The target is a lipocalin-like domain-containing protein from Cellulophaga, and the chain shown may be only one domain of it.

Target sequence: MKKLLLILFAVVLTTSCSKNESSAIVGTWSSDFSVSFEGQEEQSSKDEWKFDSDKMGTFKKFTNGDLKSSTTFTWSQSGEKYTVEYVEGRSNDVFKIVKVAGYTTLEDSNGYTAAIKE

Starting binder, a 73-residue minibinder: MKVRYRYTFYELEIEFDGEKFTATVTPRYPLLDPNAPPPKPPNEEWMRRNIQRFILLNQKEILEELKKAKAAQ

Structure prediction before any mutation:
Amino acid sequence: MKKLLLILFAVVLTTSCSKNESSAIVGTWSSDFSVSFEGQEEQSSKDEWKFDSDKMGTFKKFTNGDLKSSTTFTWSQSGEKYTVEYVEGRSNDVFKIVKVAGYTTLEDSNGYTAAIKE
Amino acid sequence: MKVRYRYTFYELEIEFDGEKFTATVTPRYPLLDPNAPPPKPPNEEWMRRNIQRFILLNQKEILEELKKAKAAQ
């Protein structure tokens, strides 16, 4: 009787934990700007983080709509902090999700907005 | 809606459409010859990078000011 209850409890706990793949960080976040001097063509720059539910992601940089670089990263969460470890070319980032003026944003370790959720 | 900031001898007008920030840069002082082209900044690329950095460093404040401007319509 007690062994059956422990087995059922363990099975229920296992099935109840199956939803842990959904994280608030999953999705696409971007920092997208254009600058136009009077009488000249505008120029734009975009940084894009795509967080996947498998703890992987892709970071891309665009200039004037053209892909200039792409790298993969891994991510992990500890409390409200998300650590991003890039495979190459970029130092780790630590983000928090912060609501600003009705937008969901990533805040970096210096307190600046790094991206806004798409 | 737009917000305006002083940036050296220029004025920045900044908009946000829910995804992209757009900044328009205009001279703050009149030209001696109204038919002359506006003075070029000493290094346009450096100035563009500094304007992008200004927006990035102040995104919270810019978004709040744009929200205030919308509420005042």

Every structure here is modelled, and every change in binding is judged by a structure prediction model rather than measured in a lab.

The first round makes two substitutions on the binder's helix, Lys60→Leu and Leu63→Ile. When they are introduced together into the starting design, predicted binding declines sharply. In the starting design, Lys60 lies against the target's Val100, forms a salt bridge with the target's Glu107, and uses its side chain to hydrogen-bond to the backbone of the target's Gly111. Leu63, one helical turn on, sits against the target's Val100 and Tyr103. The model finds no reliable placement for the variant, so there are no new contacts to read. Leucine cannot carry lysine's charge, which probably matters beside Glu107, but the pair leaves the share of each substitution open. The starting design remains the best so far.

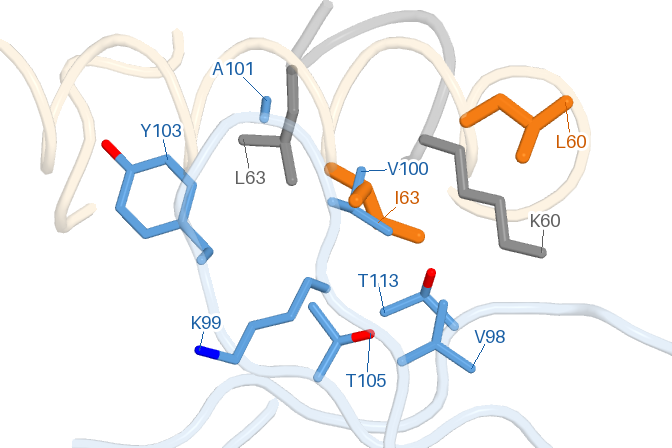
Close-up of Lys60→Leu and Leu63→Ile laid onto the earlier design's pose, with the old side chains in gray, the new ones in orange and target residues including Val100, Tyr103 and Thr113 in blue. The close-ups each come from a single predicted structure, whose polar contacts are dashed; the text goes by what most predictions agree on, which may be fewer bonds.

The next round takes the starting design and makes one substitution near the beginning of the same helix, Glu44→Lys. According to the prediction, it makes the binder much better at holding the target. Glu44 rests against the target's Phe37. Lys44 instead forms a salt bridge with the target's Glu41 and lies along the target's Gln43. The likely reason is charge: a positive side chain suits a spot beside a glutamate better than a negative one does. Some contacts also shift elsewhere, with the binder's Tyr10 now reaching the target's Phe37. Lys44 is carried forward, and this variant becomes the best design so far.

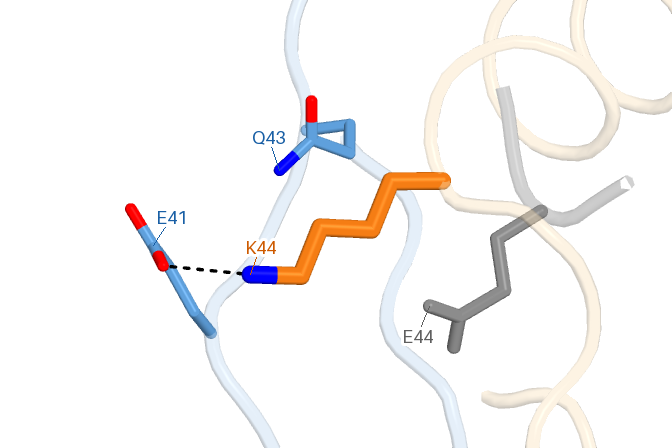
Close-up of Glu44→Lys, with the old binder laid onto the new pose and the target's Glu41 and Gln43 shown.

Round three turns to the middle of the helix with Leu57→Arg. Adding it to the best design so far should make binding no different, by prediction. Leu57 touches the target at Tyr112, and Arg57 rests against that same tyrosine. An arginine's long side chain can lie along an aromatic ring much as a leucine can, which may be why the swap costs nothing in the prediction. It also brings no new partner for the added charge. Leu57 stays.

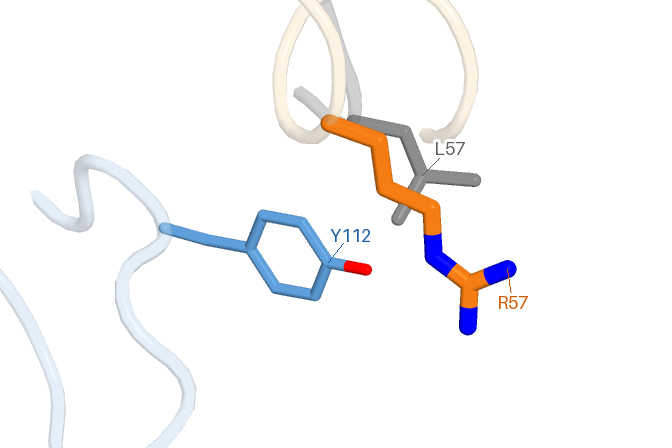
Close-up of Leu57→Arg beside the target's Tyr112.

Round four changes another helix residue, Met47→Phe. With it, the binder is predicted to bind the target less tightly. Met47 lies against the target's Ser36 and Phe37. Phe47 keeps the contact with Phe37 but loses the one with Ser36, and the binder's Pro41, in the loop before the helix, also comes away from Phe37. The bulkier aromatic side chain may simply fit less well here than the slim methionine. Met47 stays in the best design so far.

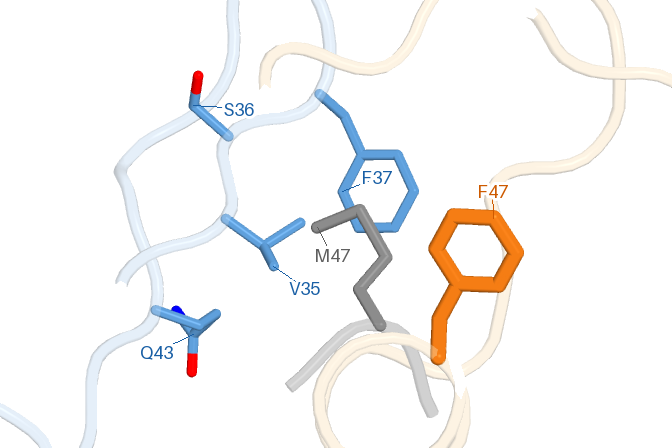
Close-up of Met47→Phe, with the target's Val35, Ser36, Phe37 and Gln43 shown.

Round five pairs a substitution on the binder's third strand, Val25→Ile, with one on the helix, Gln52→Phe. In simulations of the complex, the double variant is predicted to bind more favorably than the best design so far. At position 25 the contacts hardly change: the binder's backbone still hydrogen-bonds with the backbone of the target's Ser36 and Glu38, and the side chain still meets the target's Phe37. Position 52 changes more. Gln52 touches the target's Phe33 and hydrogen-bonds to its Ser45, while Phe52 spreads over Phe33, Ser34, Val35, Ser44 and Ser45. The larger, aromatic side chain probably helps by covering more of the target, though the pair does not show how much each substitution contributes. Both are carried forward alongside Lys44, giving a new best design so far.

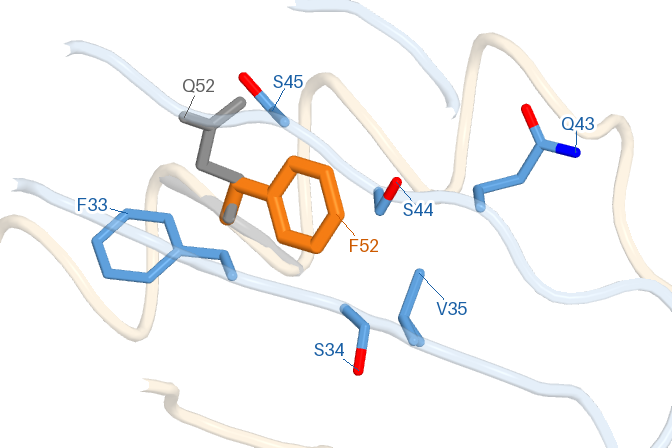
Close-up of Gln52→Phe, with the target's Phe33, Ser34, Val35, Gln43, Ser44 and Ser45 shown.

Round six combines Pro38→Glu, in the loop before the helix, with a return to Leu57→Arg. The pair is probably a worse binder, by prediction. Neither Pro38 nor Glu38 makes a steady contact with the target, and Arg57 again rests on the target's Tyr112 as Leu57 does. Three contacts disappear elsewhere, from the binder's Thr22, Thr24 and Lys44 to the target's Ser34, Glu38 and Glu41. Since Leu57→Arg alone looked neutral in an earlier version of the design, suspicion falls on the binder's Glu38, but the contacts do not show how it would do harm. Neither substitution is kept.

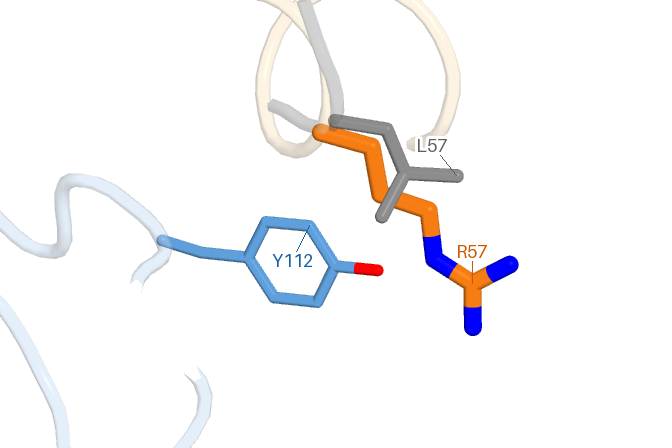
Close-up of Leu57→Arg beside the target's Tyr112, in the variant that also carries Pro38→Glu.

Round seven joins Lys20→Gln, in a loop, to Leu63→Phe, on the helix. When both are introduced into the best design so far, predicted binding declines sharply. On paper the new side chains look busy. Lys20 touches the target's Asp32, while Gln20 hydrogen-bonds to Asp32 and also reaches Phe33 and Ser34. Phe63 keeps Leu63's contacts with the target's Val100 and Tyr103 and adds Ile116. Yet the binder's Phe21 loses its own contact with Ile116, and hydrogen bonds from Thr22 and Gln59 vanish. The larger ring at 63 may crowd its surroundings, but the two substitutions cannot be told apart here. Lys20 and Leu63 stay.

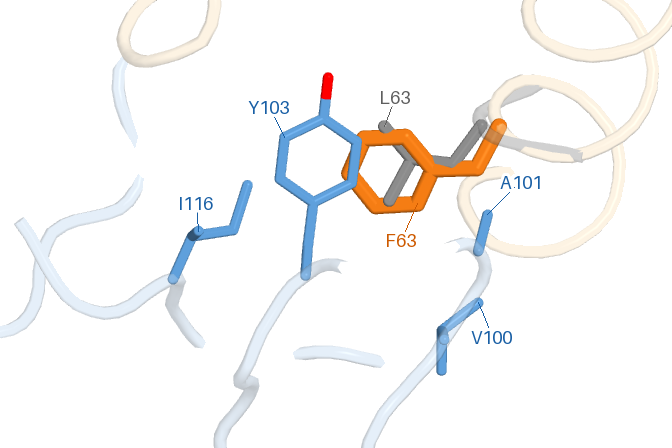
Close-up of Leu63→Phe, with the target's Val100, Ala101, Tyr103 and Ile116 shown.

Round eight tests Glu19→Lys, in a loop, with Thr24→Ile, on the third strand. According to the prediction, the pair makes the binder no better or worse at holding the target. Glu19 has only slight contact with the target's Ser30 and Asp32. Lys19 gains a salt bridge with the target's Glu118 but also comes near the target's Lys46, which carries the same charge. Position 24 lies against the target's Glu38 with either side chain. Attraction and repulsion around Lys19 may roughly offset each other, and a few contacts are lost elsewhere. The best design so far keeps Glu19 and Thr24.

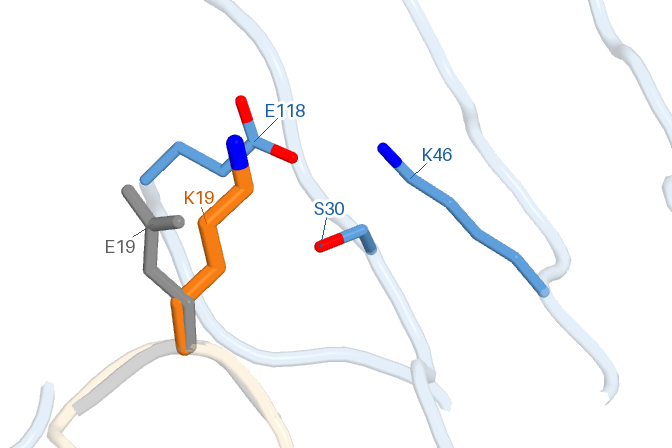
Close-up of Glu19→Lys, with the target's Ser30, Lys46 and Glu118 shown.

Round nine changes two helix residues, Ile51→Ala and Leu56→Arg. Adding both is expected to make binding no different, as far as the model can tell. Ile51 lies against the target's Val35, and the much smaller Ala51 still touches it. Leu56 and Arg56 both rest against the target's Phe33. With both main contacts surviving, a neutral prediction is plausible, and other contacts are gained and lost around them. The best design so far is unchanged.

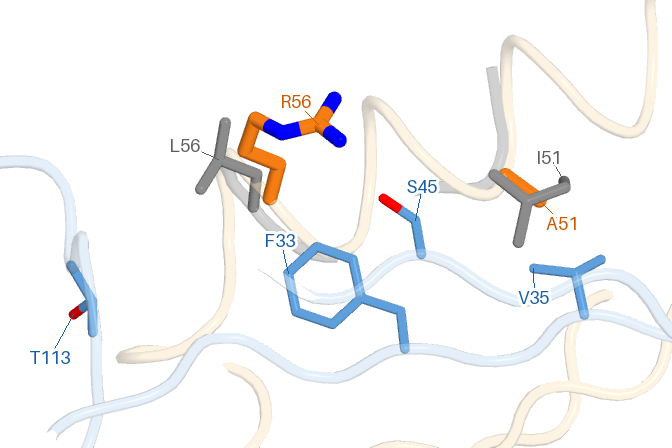
Close-up of Ile51→Ala and Leu56→Arg, with the target's Phe33, Val35, Ser45 and Thr113 shown.

Round ten makes a seemingly gentle swap on the helix, Ile55→Leu. With it, the binder is predicted to bind the target far less tightly. Ile55 sits against the target's Phe33. For the leucine variant the model offers no dependable placement, so the contacts cannot explain the drop. Both residues are greasy and equal in size, differing only in where the side chain branches, so shape is the one plain suspect. Ile55 stays.

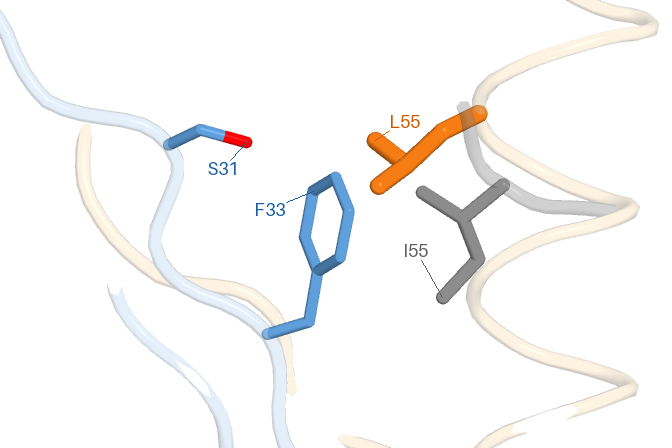
Close-up of Ile55→Leu laid onto the earlier design's pose, with the target's Ser31 and Phe33 shown.

Round eleven combines Ala23→Ser, on the third strand, with Lys44→Leu, on the helix. In simulations of the complex, this variant is predicted to bind far less favorably than the best design so far. Ala23 shares backbone hydrogen bonds with the target's Ser34 and Ser36, and its small side chain touches Val35. Lys44 lies against the target's Glu41 and Gln43. The model again cannot place the variant reliably. Leucine gives up the positive charge near Glu41, a likely cost, but the serine arrived at the same time and could share the blame. Ala23 and Lys44 both stay.

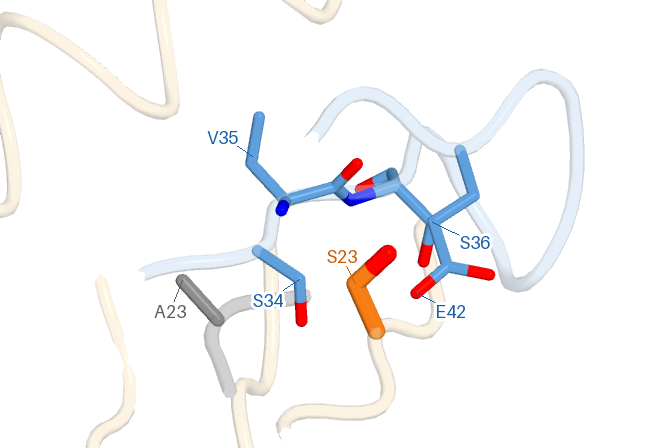
Close-up of Ala23→Ser laid onto the earlier design's pose, with the target's Ser34, Val35, Ser36 and Glu42 shown.

Round twelve tries Leu56→Arg by itself. It is probably a neutral change, the model suggests. Arg56 rests against the target's Phe33, just as Leu56 does, although the binder's Gln59 loses its side-chain hydrogen bond to the backbone of the target's Thr113. The long arginine can apparently stand in for leucine against the ring. Since Ile51→Ala was also neutral alongside this substitution, position 51 looks forgiving too. Leu56 remains.

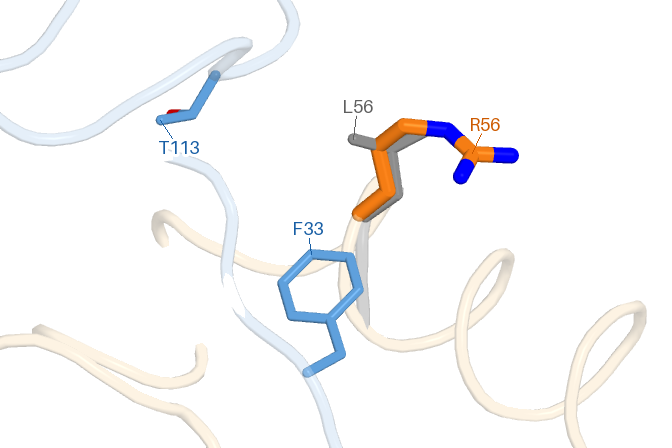
Close-up of Leu56→Arg, with the target's Phe33 and Thr113 shown.

Round thirteen tests Lys60→Leu alone. When it is introduced into the best design so far, predicted binding declines sharply. Lys60 lies against the target's Val100 and Glu107, forms a salt bridge with Glu107, and hydrogen-bonds through its side chain to the backbone of Gly111. The leucine variant has no trustworthy placement. A leucine can do neither of those polar jobs, which probably accounts for much of the loss. This single substitution is enough for a large predicted drop, without any change at 63. Lys60 stays.

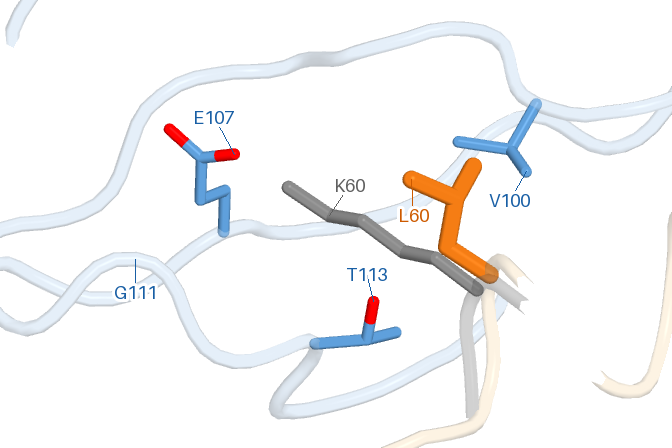
Close-up of Lys60→Leu, with the target's Val100, Glu107, Gly111 and Thr113 shown.

Round fourteen pairs Phe52→Arg with Leu63→Phe, both on the helix. According to the prediction, the pair makes the binder worse at holding the target. Arg52 gains hydrogen bonds to the target's Ser31 and Ser45 and a salt bridge with its Asp47, but gives up Phe52's contacts with Ser34, Val35 and Ser44. Phe63 again adds the target's Ile116 while the binder's Phe21 loses it. The new polar contacts may not repay the lost aromatic coverage, though Phe63 could be responsible as well. Phe52 and Leu63 stay.

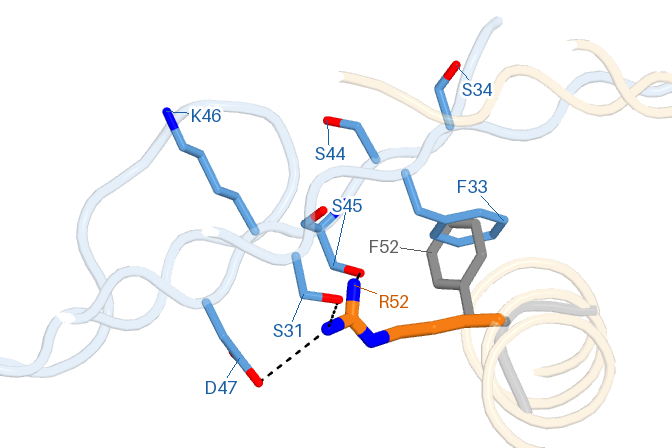
Close-up of Phe52→Arg, with target residues including Ser31, Phe33, Ser45 and Asp47 shown.

Round fifteen changes the same position on its own, Phe52→Leu. Adding it is expected to make binding much weaker. Leu52 still meets the target's Phe33, Ser34 and Val35 but no longer reaches Ser44 or Ser45. The binder also shifts on the target, and its Thr22, Thr24 and Thr26 lose contacts on the strand side. Leucine is smaller and not aromatic, so it probably cannot fill the space that phenylalanine does. Phe52 stays.

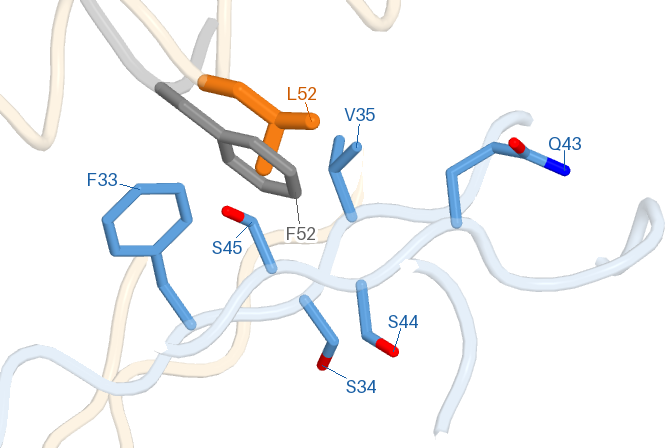
Close-up of Phe52→Leu, with the target's Phe33, Ser34, Val35, Gln43, Ser44 and Ser45 shown.

Round sixteen returns to the third strand with Ile25→Lys. With it, the binder is predicted to bind the target far less tightly. Ile25 rests its side chain against the target's Phe37 while its backbone hydrogen-bonds with the backbone of Ser36 and Glu38. The model finds no reliable placement for the lysine variant. A charged side chain is probably a poor replacement for a greasy one beside Phe37. Ile25 stays.

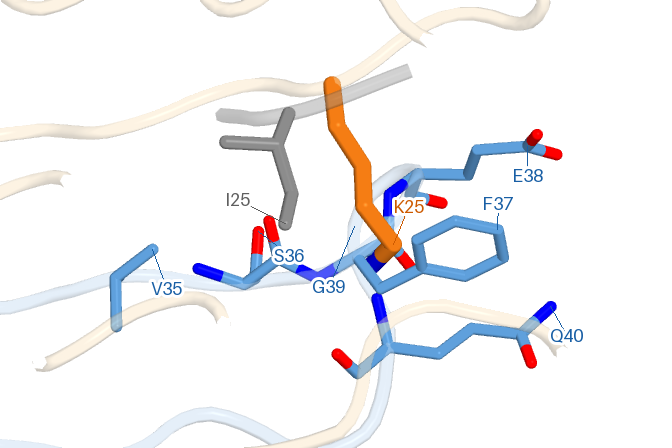
Close-up of Ile25→Lys laid onto the earlier design's pose, with the target's Val35, Ser36, Phe37 and Glu38 among the residues shown.

That leaves the variant from round five as the best overall. It differs from the starting design by Val25→Ile, Glu44→Lys and Gln52→Phe, and it is predicted to bind far better than the start.

Final binder sequence: MKVRYRYTFYELEIEFDGEKFTATITPRYPLLDPNAPPPKPPNKEWMRRNIFRFILLNQKEILEELKKAKAAQ

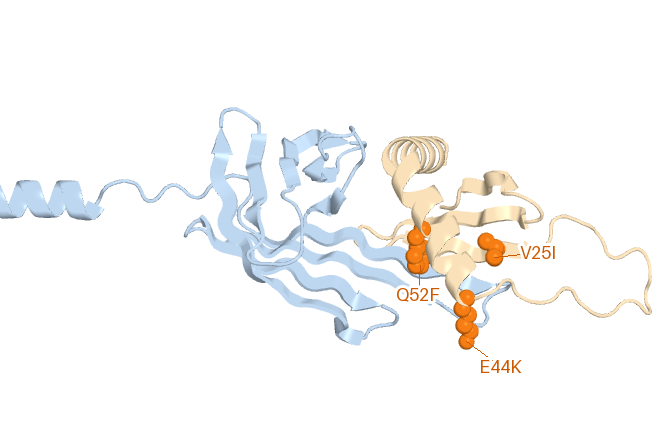
The whole final complex, with the target in pale blue, the binder in pale orange and the side chains that differ from the start as orange spheres.

What does this target want from a binder? The predictions favor a strand that pairs backbone to backbone with the target's Ser34, Ser36 and neighbors, and a helix that covers the nearby greasy and aromatic residues. On the strand, position 25 favors a greasy side chain such as isoleucine against the target's Phe37, and lysine should be avoided there. Whether isoleucine beats valine was never tested separately.

On the helix, position 52 favors a broad aromatic side chain over the target's Phe33 to Val35 and Ser44 to Ser45, with leucine a clear step down. Position 55 favors isoleucine for reasons the contacts leave open, and position 47 favors methionine over phenylalanine. Two lysines probably matter for their charge: Lys44 near the target's Glu41, where glutamate is clearly less favorable, and Lys60 beside the target's Glu107, where leucine is costly.

Other positions are more forgiving. Arginine looks neutral at 56, and also at 57 when tried alone. Alanine at 51 is tolerated alongside Arg56, as are Lys19 and Ile24 together. Leu63 is best left alone for now: isoleucine and phenylalanine there appeared only in losing pairs, so their own effects are unknown. The same doubt covers Gln20, Ser23 and Glu38 on the binder.

The broadest caution is against counting contacts. Gln20, Phe63 and Arg52 all gained partners on the target, yet the variants carrying them were predicted to bind worse. What the predictions favor is setting positive charges beside the target's negative ones and greasy side chains against its greasy ones, while leaving the rest of the interface undisturbed.